User: The target is the SCP2 domain-containing protein from an Actinomycetes bacterium, and the binder is an antibody Fv, with H: for the heavy chain, L: for the light chain and residues counted sequentially along each.
Target sequence: MPAYLSPAWFTEADALLRSSETMSAQSQGVQLVLEQRVGESDSATVWHVRFADGVVSMAAGPADSADVVFVSDTATAEGIRDGSLSAQAAFIAGDLRVEGSINALLEHAEMFAALTDVLGPLR
Starting design: VH: EVQLLESGGGLVQPGGSLRLSCAASGFTYDILAMAWVRQAPGKGLEWVSRIYIVNGETHYADSVKGRFTISRDNSKNTLYLQMNSLRAEDTAVYYCAGERGKLQVIGGSLSDLGFAHWGQGTLVTVSS VL: DIQMTQSPSSLSASVGDRVTITCRASQSVKSFLAWYQQKPGKAPKLLIYKASTLQTGVPSRFSGSGSGTEFSLTISGLQPDDFATYYCQQYRGDVYTFGQGTKVEIK

This is the structural model for those sequences.
């Protein structure tokens, strides 16, 4: 398995998303960009997922424009990823911030759950 | 357990202003948003405004847009509703309500679980 | 704005009856639909969210169904504590709306 957030990791994640029948089905009629930022602003790792009417892809770097941005430090992101920290608790504490449209997350909750499941093999 | 207590209601003339407060205690990890819902005497429920806890994003019913402002003081766990240019049709009991939510993972599923927490309301009367 | 229309506006029923209240949306709200119970002089109480999910602590005689534009709340085996006014509420998107309410009275 490639190291989390390495170039190889992004390549495999993008391939998983592009080839997923579930992602294709869940993203029909959807135009949405989700960006994630992990770490301090100067050294943050940034990437984004694009949902484009049945095609879902991932790329390193910021998007030109994002509908939703998740922001956290490295410790928070690692804790949520490995299950040692609740994402809900991090939200409440302000350690995981959400910028942009909360309604975009609510409207497409099933699609975002599927995203997490499809990427599960990469850890 | 979340407990909500409204205050600041009273009698006010048309065109006047009033600020409602809602003190929140017993915070849990499941609060997505705070809201104001009103009920005119003998009438049904009307949603007024909402503020998301995580990012401060606000939304308003058309009937109050431009006249009412929802805000929150995180340090005091207090929700406010600033009501300006009050009209007779704004007469109602105003409830503070907490909207539950659940975030499963980063970049993932956020579910809205409805208004599970309610205060007992504060009466606003707008009358000449 | 999405308009929510409840039916009936009121009904009379006896303890033990099965009661069904309906709620129609002017456009699809998917499953973003909640039901509340309110007694005179009291705040509303959440019964059902996500169209059919029972809130913790609510008796299993309450059930919700539907999606899109048509929804129902059913009370199976009506109890004295259930005489109240019931509201549906859509929560899809930026603006929420309630139905006008259905008053359930003892016959």
């Amino acid at each position: 398995m490639p190291a989390y957030l390495s170039p190889a990791w992004f390549t495999e994640a993008d391939a998983l998303l592009r080839s997923s029948e579930t992602m294709s089905a869940q993203s029909q009629g959807v135009q949405l960009v989700l960006e994630q930022r992990v770490g301090e602003s100067d050294s943050a790792t940034v990437w984004h997922v694009r949902f484009a009417d049945g095609v879902v892809s991932m790329a390193a770097g910021p998007a030109d424009s994002a509908d939703v941005v998740f922001v956290s430090d490295t410790a928070t992101a690692e804790g949520i990823r490995d299950g040692s920290l609740s994402a809900q608790a991090a939200f409440i504490a302000g350690d995981l911030r959400v910028e942009g449209s909360i309604n975009a997350l609510l409207e497409h909750a099933e699609m975002f759950a599927a995203l997490t499941d499809v990427l599960g093999p990469l850890r | 357990e979340v407990q909500l207590l409204e205050s600041g209601g009273g009698l006010v003339q048309p065109g006047g202003s009033l600020r409602l407060s809602c003190a929140a205690s017993g915070f849990t990890y499941d609060i997505l948003a705070m809201a104001w819902v009103r009920q005119a005497p003998g009438k049904g429920l009307e949603w007024v405004s909402r503020i998301y806890i995580v990012n401060g994003e606000t939304h308003y019913a058309d009937s109050v847009k431009g006249r009412f402002t929802i805000s929150r003081d995180n340090s005091k766990n207090t929700l406010y509703l600033q009501m300006n240019s009050l009209r007779a049709e704004d007469t109602a009991v105003y409830y503070c309500a907490g909207e539950r939510g659940k975030l499963q993972v980063i970049g993932g599923s956020l579910s809205d679980l409805g208004f599970a927490h309610w205060g007992q309301g504060t009466l606003v009367t707008v009358s000449s | 704005d999405i308009q929510m229309t409840q039916s009936p506006s009121s009904l009379s029923a006896s303890v033990g009856d099965r009661v069904t209240i309906t709620c129609r949306a002017s456009q699809s709200v998917k499953s973003f639909l909640a039901w509340y119970q309110q007694k005179p002089g009291k705040a509303p109480k959440l019964l059902i969210y996500k169209a059919s999910t029972l809130q913790t602590g609510v008796p299993s005689r309450f059930s919700g169904s539907g999606s899109g534009t048509e929804f129902s709340l059913t009370i199976s085996g009506l109890q004295p504590d259930d005489f109240a006014t019931y509201y549906c509420q859509q929560y899809r998107g930026d603006v929420y709306t309630f139905g006008q309410g259905t008053k359930v009275e003892i016959k």
Everything said here about binding, structures and outcomes alike, comes from computed predictions, not measurements. The first mutant combines H:Tyr52→Asp, H:Asn55→Gly and L:Asp94→Glu. What did the old residues do?

Model: H:Tyr52, in CDR-H2, packs against target Ile102 and Leu106. Nearby, H:Asn55 hydrogen-bonds through its side chain to the backbone of target Gly100 and rests on Ile102. L:Asp94, in CDR-L3, only grazes target Asn103. The predicted effect is strongly negative: the model no longer places the antibody with confidence. A likely factor is a charged Asp facing greasy residues, though the three replacements can't be separated.

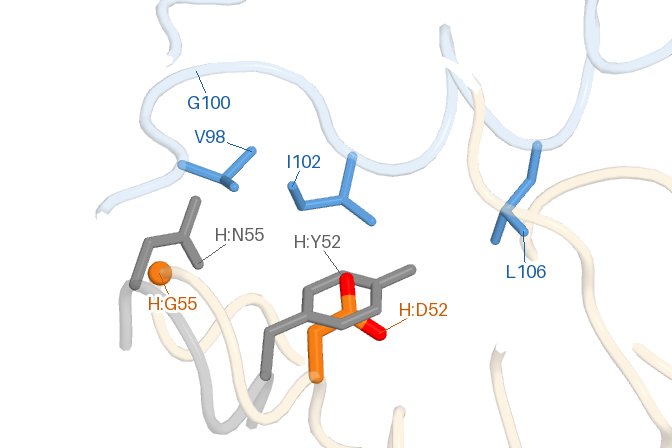
H:Tyr52→Asp and H:Asn55→Gly near target Val98, Gly100, Ile102 and Leu106, with old side chains gray, new ones orange and target residues blue. Only one of the repeated predictions is pictured each time, with dashes for its possible hydrogen bonds; the text counts only contacts that most of the models share.

User: Next, still on the starting design, H:Gln104→Asp with H:Ser109→Met, both in CDR-H3?

Model: H:Gln104 has no lasting contact. H:Ser109 hydrogen-bonds through its side chain to the backbone of target Ala109 and packs on Ala113. The predicted effect is negative. H:Met109 covers both alanines but gives up that hydrogen bond, while H:Asp104 merely brushes Thr116. Elsewhere, H:Ile106 loses target Ile80 and H:Leu103 loses its backbone hydrogen bond to Gln88. Those losses may outweigh new hydrogen bonds to Asn103, but the pair leaves the blame unassigned.

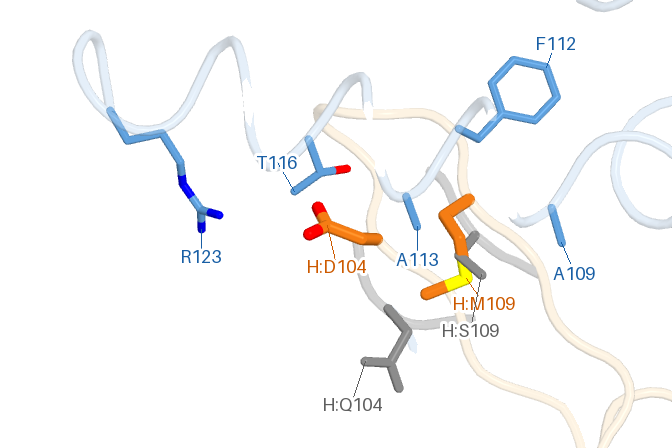
H:Ser109→Met and H:Gln104→Asp beside target Ala109, Phe112, Ala113, Thr116 and Arg123.

User: The working design hasn't changed, then. What about H:Tyr52→Phe, H:Ile106→Leu and L:Phe32→Leu together?

Model: H:Tyr52 sits on target Ile102 and Leu106, H:Ile106 in CDR-H3 packs on Ile80, and L:Phe32 in CDR-L1 lightly meets Leu106 and Glu107. The predicted effect is strongly negative. Yet H:Phe52 keeps its greasy contacts and adds Asn103, H:Leu106 moves to Gln36, and L:Leu32 packs on Glu107. The side chain of H:Ser109 loses its hydrogen bond, but the contacts don't really explain so large a drop.

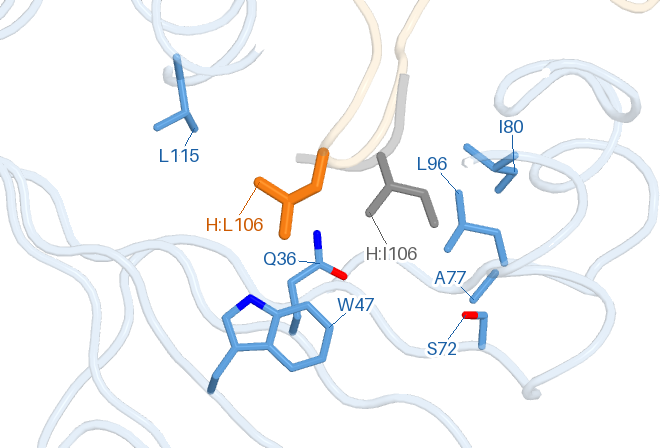
H:Ile106→Leu among target Gln36, Trp47, Ser72, Ala77, Ile80, Leu96 and Leu115.

User: And H:Ile106→Leu with L:Lys30→Arg, again on the starting design?

Model: L:Lys30, in CDR-L1, forms a salt bridge with target Glu107 and hydrogen-bonds to its backbone; H:Ile106 packs on Ile80. The predicted effect is negative. L:Arg30 reproduces both lysine contacts, as its positive charge would suggest. H:Leu106 just skims Gln36 and Leu115, and the backbone hydrogen bonds from H:Gly101 and H:Leu103 to Gln88 vanish. Weaker anchoring by CDR-H3 is a plausible reason.

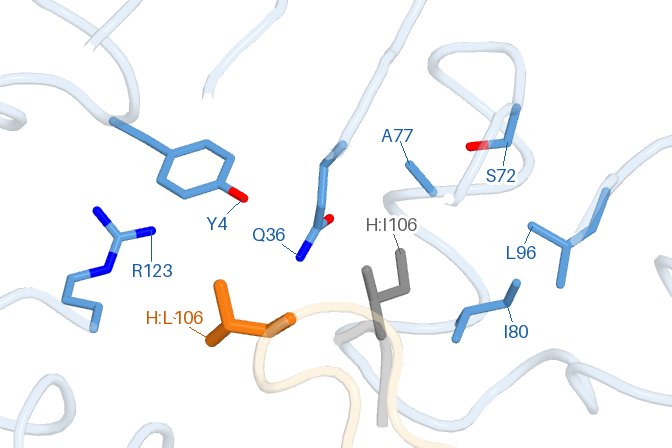
H:Ile106→Leu near target Tyr4, Gln36, Ser72, Ala77, Ile80, Leu96 and Arg123.

User: Now a single replacement, H:Leu32→Ser in CDR-H1?

Model: H:Leu32 packs on target Leu106. The predicted effect is strongly negative, and the confident placement is lost. With nothing else altered, the change belongs to this position: a small polar serine probably can't replace leucine's greasy surface.

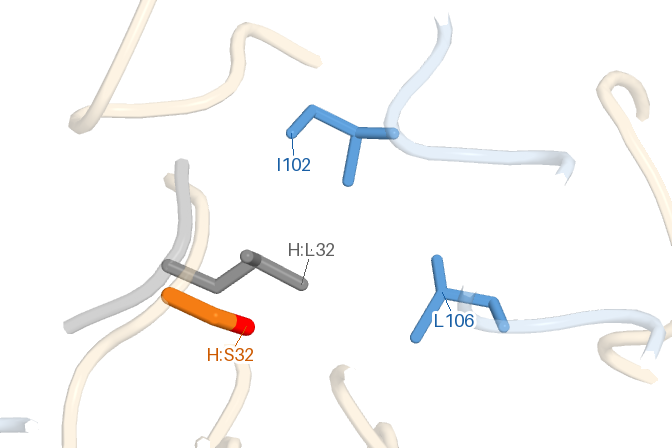
H:Leu32→Ser facing target Ile102 and Leu106.

User: Next comes H:Tyr29→Ser in CDR-H1, with H:Gly101→Phe and H:Ile106→Leu in CDR-H3.

Model: H:Tyr29 packs on target Ile92, H:Gly101 offers a backbone hydrogen bond to Gln88, and H:Ile106 lies on Ile80. The predicted effect is positive, so this mutant becomes the working design. H:Phe101 keeps the backbone bond and spreads over Gln88, Phe91 and Ile92, while H:Ser29 makes only light contact. H:Leu106 now packs on Arg123, with a backbone hydrogen bond to Thr116. The added aromatic surface may compensate for contacts lost by H:Asn55 and H:Glu57, but the trio shares the credit.

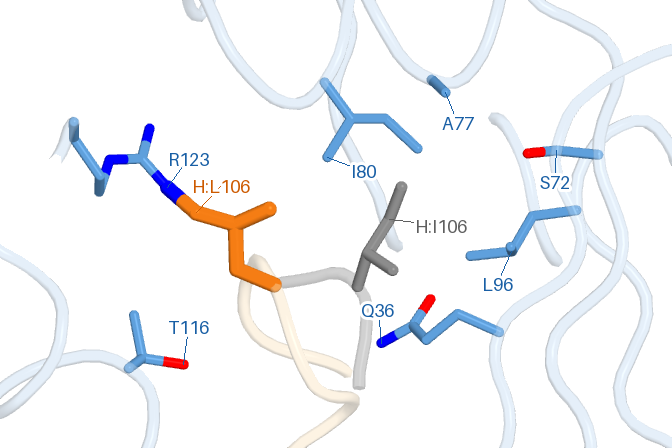
H:Ile106→Leu around target Gln36, Ser72, Ala77, Ile80, Leu96, Thr116 and Arg123.

User: On that new working design, what does H:Gly107→Ile do?

Model: H:Gly107, in CDR-H3, lies close to several target residues, including Leu34, Phe70 and Leu115, without firm packing. The predicted effect is neutral. H:Ile107 does pack on Leu115, but neighboring H:Leu106 loses its backbone hydrogen bond to Thr116; gain and loss may cancel. The working design stays.

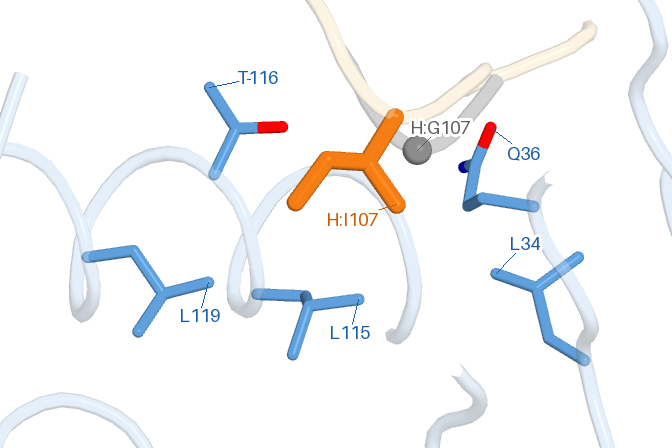
H:Gly107→Ile near target Leu34, Gln36, Leu115, Thr116 and Leu119.

User: Then H:Ser29→Thr, H:Leu106→Met and H:Asp112→Gly?

Model: H:Ser29 skims target Gln88 and Ile92, H:Leu106 packs on Arg123 and bonds to Thr116 through its backbone, and H:Asp112, also in CDR-H3, just reaches target Leu106. Again there is no clear predicted effect, so nothing is carried forward. H:Thr29 and H:Gly112 behave like their predecessors. H:Met106 has only loose contacts, perhaps balanced by new hydrogen bonds from H:Arg50 and H:Tyr52 to Asn103.

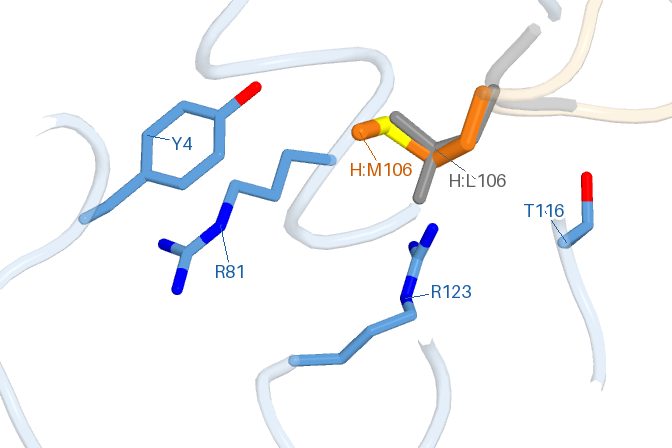
H:Leu106→Met beside target Tyr4, Arg81, Thr116 and Arg123.

User: What of H:Val105→Tyr, L:Phe32→Ile and L:Gly93→Ser?

Model: H:Val105, in CDR-H3, touches target Ala87 and Thr116 lightly; L:Phe32 packs on Glu107; L:Gly93, in CDR-L3, comes near Asn103. The predicted effect is negative. H:Tyr105 does pack on Thr116, and H:Tyr52 gains contact with Asn103. Against that, L:Ile32 loosens its hold on Glu107, L:Ser93 has no lasting contact, and H:Leu106 loses its backbone bond. Smaller, non-aromatic L:Ile32 may contribute, but the mixture hides each share.

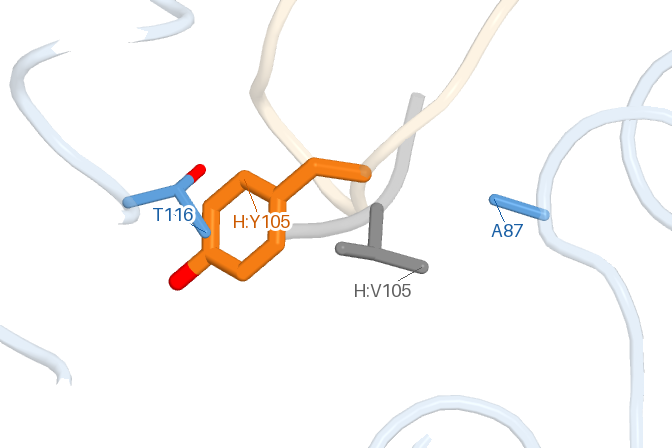
H:Val105→Tyr at target Ala87 and Thr116.

User: Still on the same working design, H:Tyr52→Phe with H:Asn55→Asp?

Model: H:Tyr52 packs on target Ile102 and Leu106, while H:Asn55 now only grazes Gly100 and Ile102. The predicted effect is positive, and both replacements enter the working design. H:Phe52 holds the same greasy pair and adds Asn103; H:Asp55 stays at the margin near Ile102. Phenylalanine suits greasy neighbors without needing its hydroxyl, a reasonable but unisolated explanation. H:Val105 and H:Leu106 also gain backbone hydrogen bonds to Gln36.

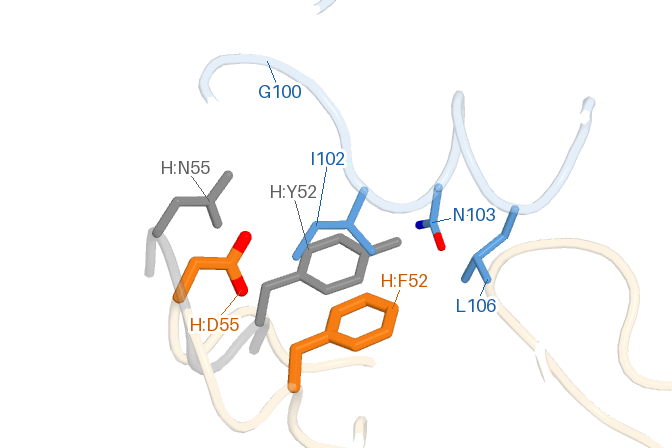
H:Tyr52→Phe and H:Asn55→Asp near target Gly100, Ile102, Asn103 and Leu106.

User: Now H:Leu32→Ile, H:Phe101→Tyr and H:Gly107→Glu?

Model: H:Leu32 rests on target Leu106, H:Phe101 covers Gln88, Phe91 and Ile92, and H:Gly107 makes a backbone hydrogen bond to Thr116. The predicted effect is strongly negative, despite new polar contacts: H:Glu107 forms a salt bridge with Arg123, and H:Tyr101 hydrogen-bonds to the backbone of Gln88. Meanwhile H:Ile32 shifts to Phe91, H:Tyr101 leaves Ile92, and H:Leu106 loses its packing on Thr116, Leu119 and Arg123. Lost greasy packing probably matters more, though no single culprit emerges.

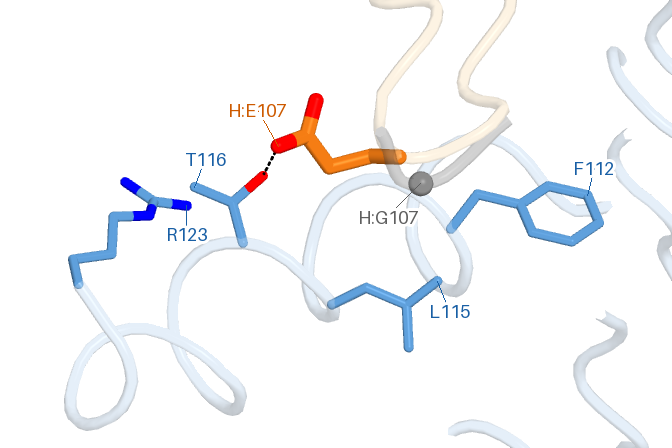
H:Gly107→Glu with target Phe112, Leu115, Thr116 and Arg123.

User: And H:Ile53→Val, H:Asp55→Phe and H:Leu106→Ser?

Model: H:Ile53, in CDR-H2, packs on target Ile92. H:Asp55 grazes Ile102, and H:Leu106 packs on Trp9, Thr116, Leu119 and Arg123 with a backbone hydrogen bond to Gln36. The predicted effect is strongly negative. H:Phe55 finds Phe91, Val98 and Ile102, but H:Val53 loses steady contact, H:Ser106 keeps only a hydrogen bond to Thr116, and H:Phe101 slips off Gln88 and Phe91. Small, polar serine is a poor stand-in for leucine's packing, which may explain part of the loss.

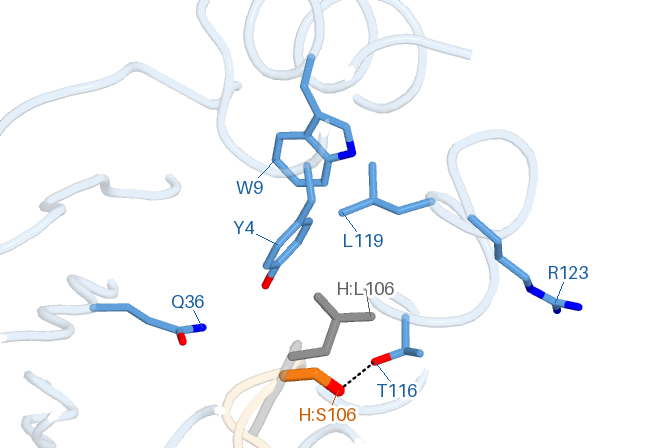
H:Leu106→Ser among target Tyr4, Trp9, Gln36, Thr116, Leu119 and Arg123.

User: H:Ser109→Met returns, this time alone?

Model: In the current working design, H:Ser109 packs on target Phe112 and Ala113. The predicted effect is positive, and the methionine is carried forward. H:Met109 keeps both contacts and adds Ala109, consistent with a longer, greasier side chain suiting this patch. H:Gln104 also gains a hydrogen bond to Thr116. The earlier, unfavorable pairing had H:Asp104 and a different background, so either could account for the contrast.

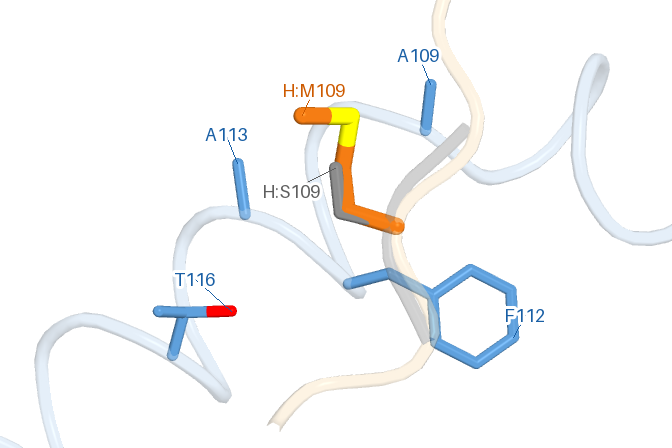
H:Ser109→Met over target Ala109, Phe112, Ala113 and Thr116.

User: Finally, H:Phe101→Thr, also alone?

Model: H:Phe101 packs on target Gln88, Phe91 and Ile92. The predicted effect is strongly negative, with no trustworthy placement left. Threonine is smaller and lacks the aromatic ring, so it probably can't fill the same role.

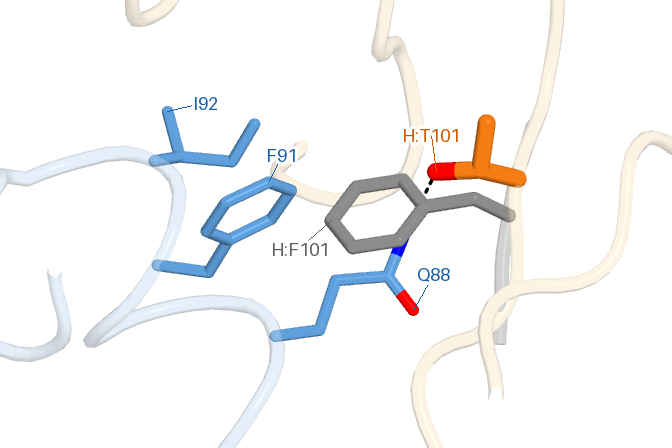
H:Phe101→Thr facing target Gln88, Phe91 and Ile92.

User: Which design ends up best, and what separates it from the start?

Model: The best is the mutant with H:Met109, which also carries H:Ser29, H:Phe52, H:Asp55, H:Phe101 and H:Leu106. Its predicted gain over the start is large, and its modelled interface is confident.
Final design: VH: EVQLLESGGGLVQPGGSLRLSCAASGFTSDILAMAWVRQAPGKGLEWVSRIFIVDGETHYADSVKGRFTISRDNSKNTLYLQMNSLRAEDTAVYYCAGERFKLQVLGGMLSDLGFAHWGQGTLVTVSS VL: DIQMTQSPSSLSASVGDRVTITCRASQSVKSFLAWYQQKPGKAPKLLIYKASTLQTGVPSRFSGSGSGTEFSLTISGLQPDDFATYYCQQYRGDVYTFGQGTKVEIK

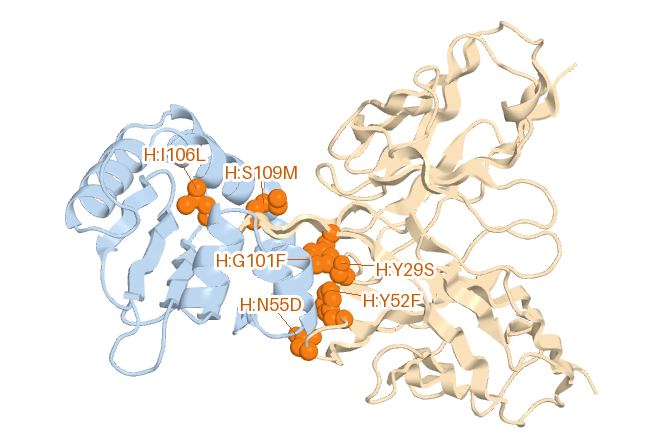
The whole final complex, with the target pale blue, the binder pale orange and the side chains that differ from the start as orange spheres.

User: So what does this target want from a binder?

Model: The predictions favor a greasy heavy-chain surface with a positively charged light-chain edge. H:32 wants leucine against target Leu106; serine alone undoes the pose. H:101 wants phenylalanine over Gln88, Phe91 and Ile92; threonine alone fails, and tyrosine appears only in a failing mixture. H:109 favors methionine against Ala109, Phe112 and Ala113.

Other lessons are less certain. H:52 seems to suit an aromatic residue on Ile102 and Leu106, although phenylalanine appears in both a poor and a good combination. At H:106, leucine's value depends on its surroundings, methionine arrives in a neutral set, and serine in a poor one. H:107 tolerates isoleucine without benefit, so glycine is adequate. On the light chain, positive charge at L:30 and L:92 matches target Glu107, and L:Phe32 is best kept, since both sets replacing it score poorly. Above all, avoid trading greasy packing at the center for small or polar side chains: new hydrogen bonds or salt bridges don't reliably repay that loss.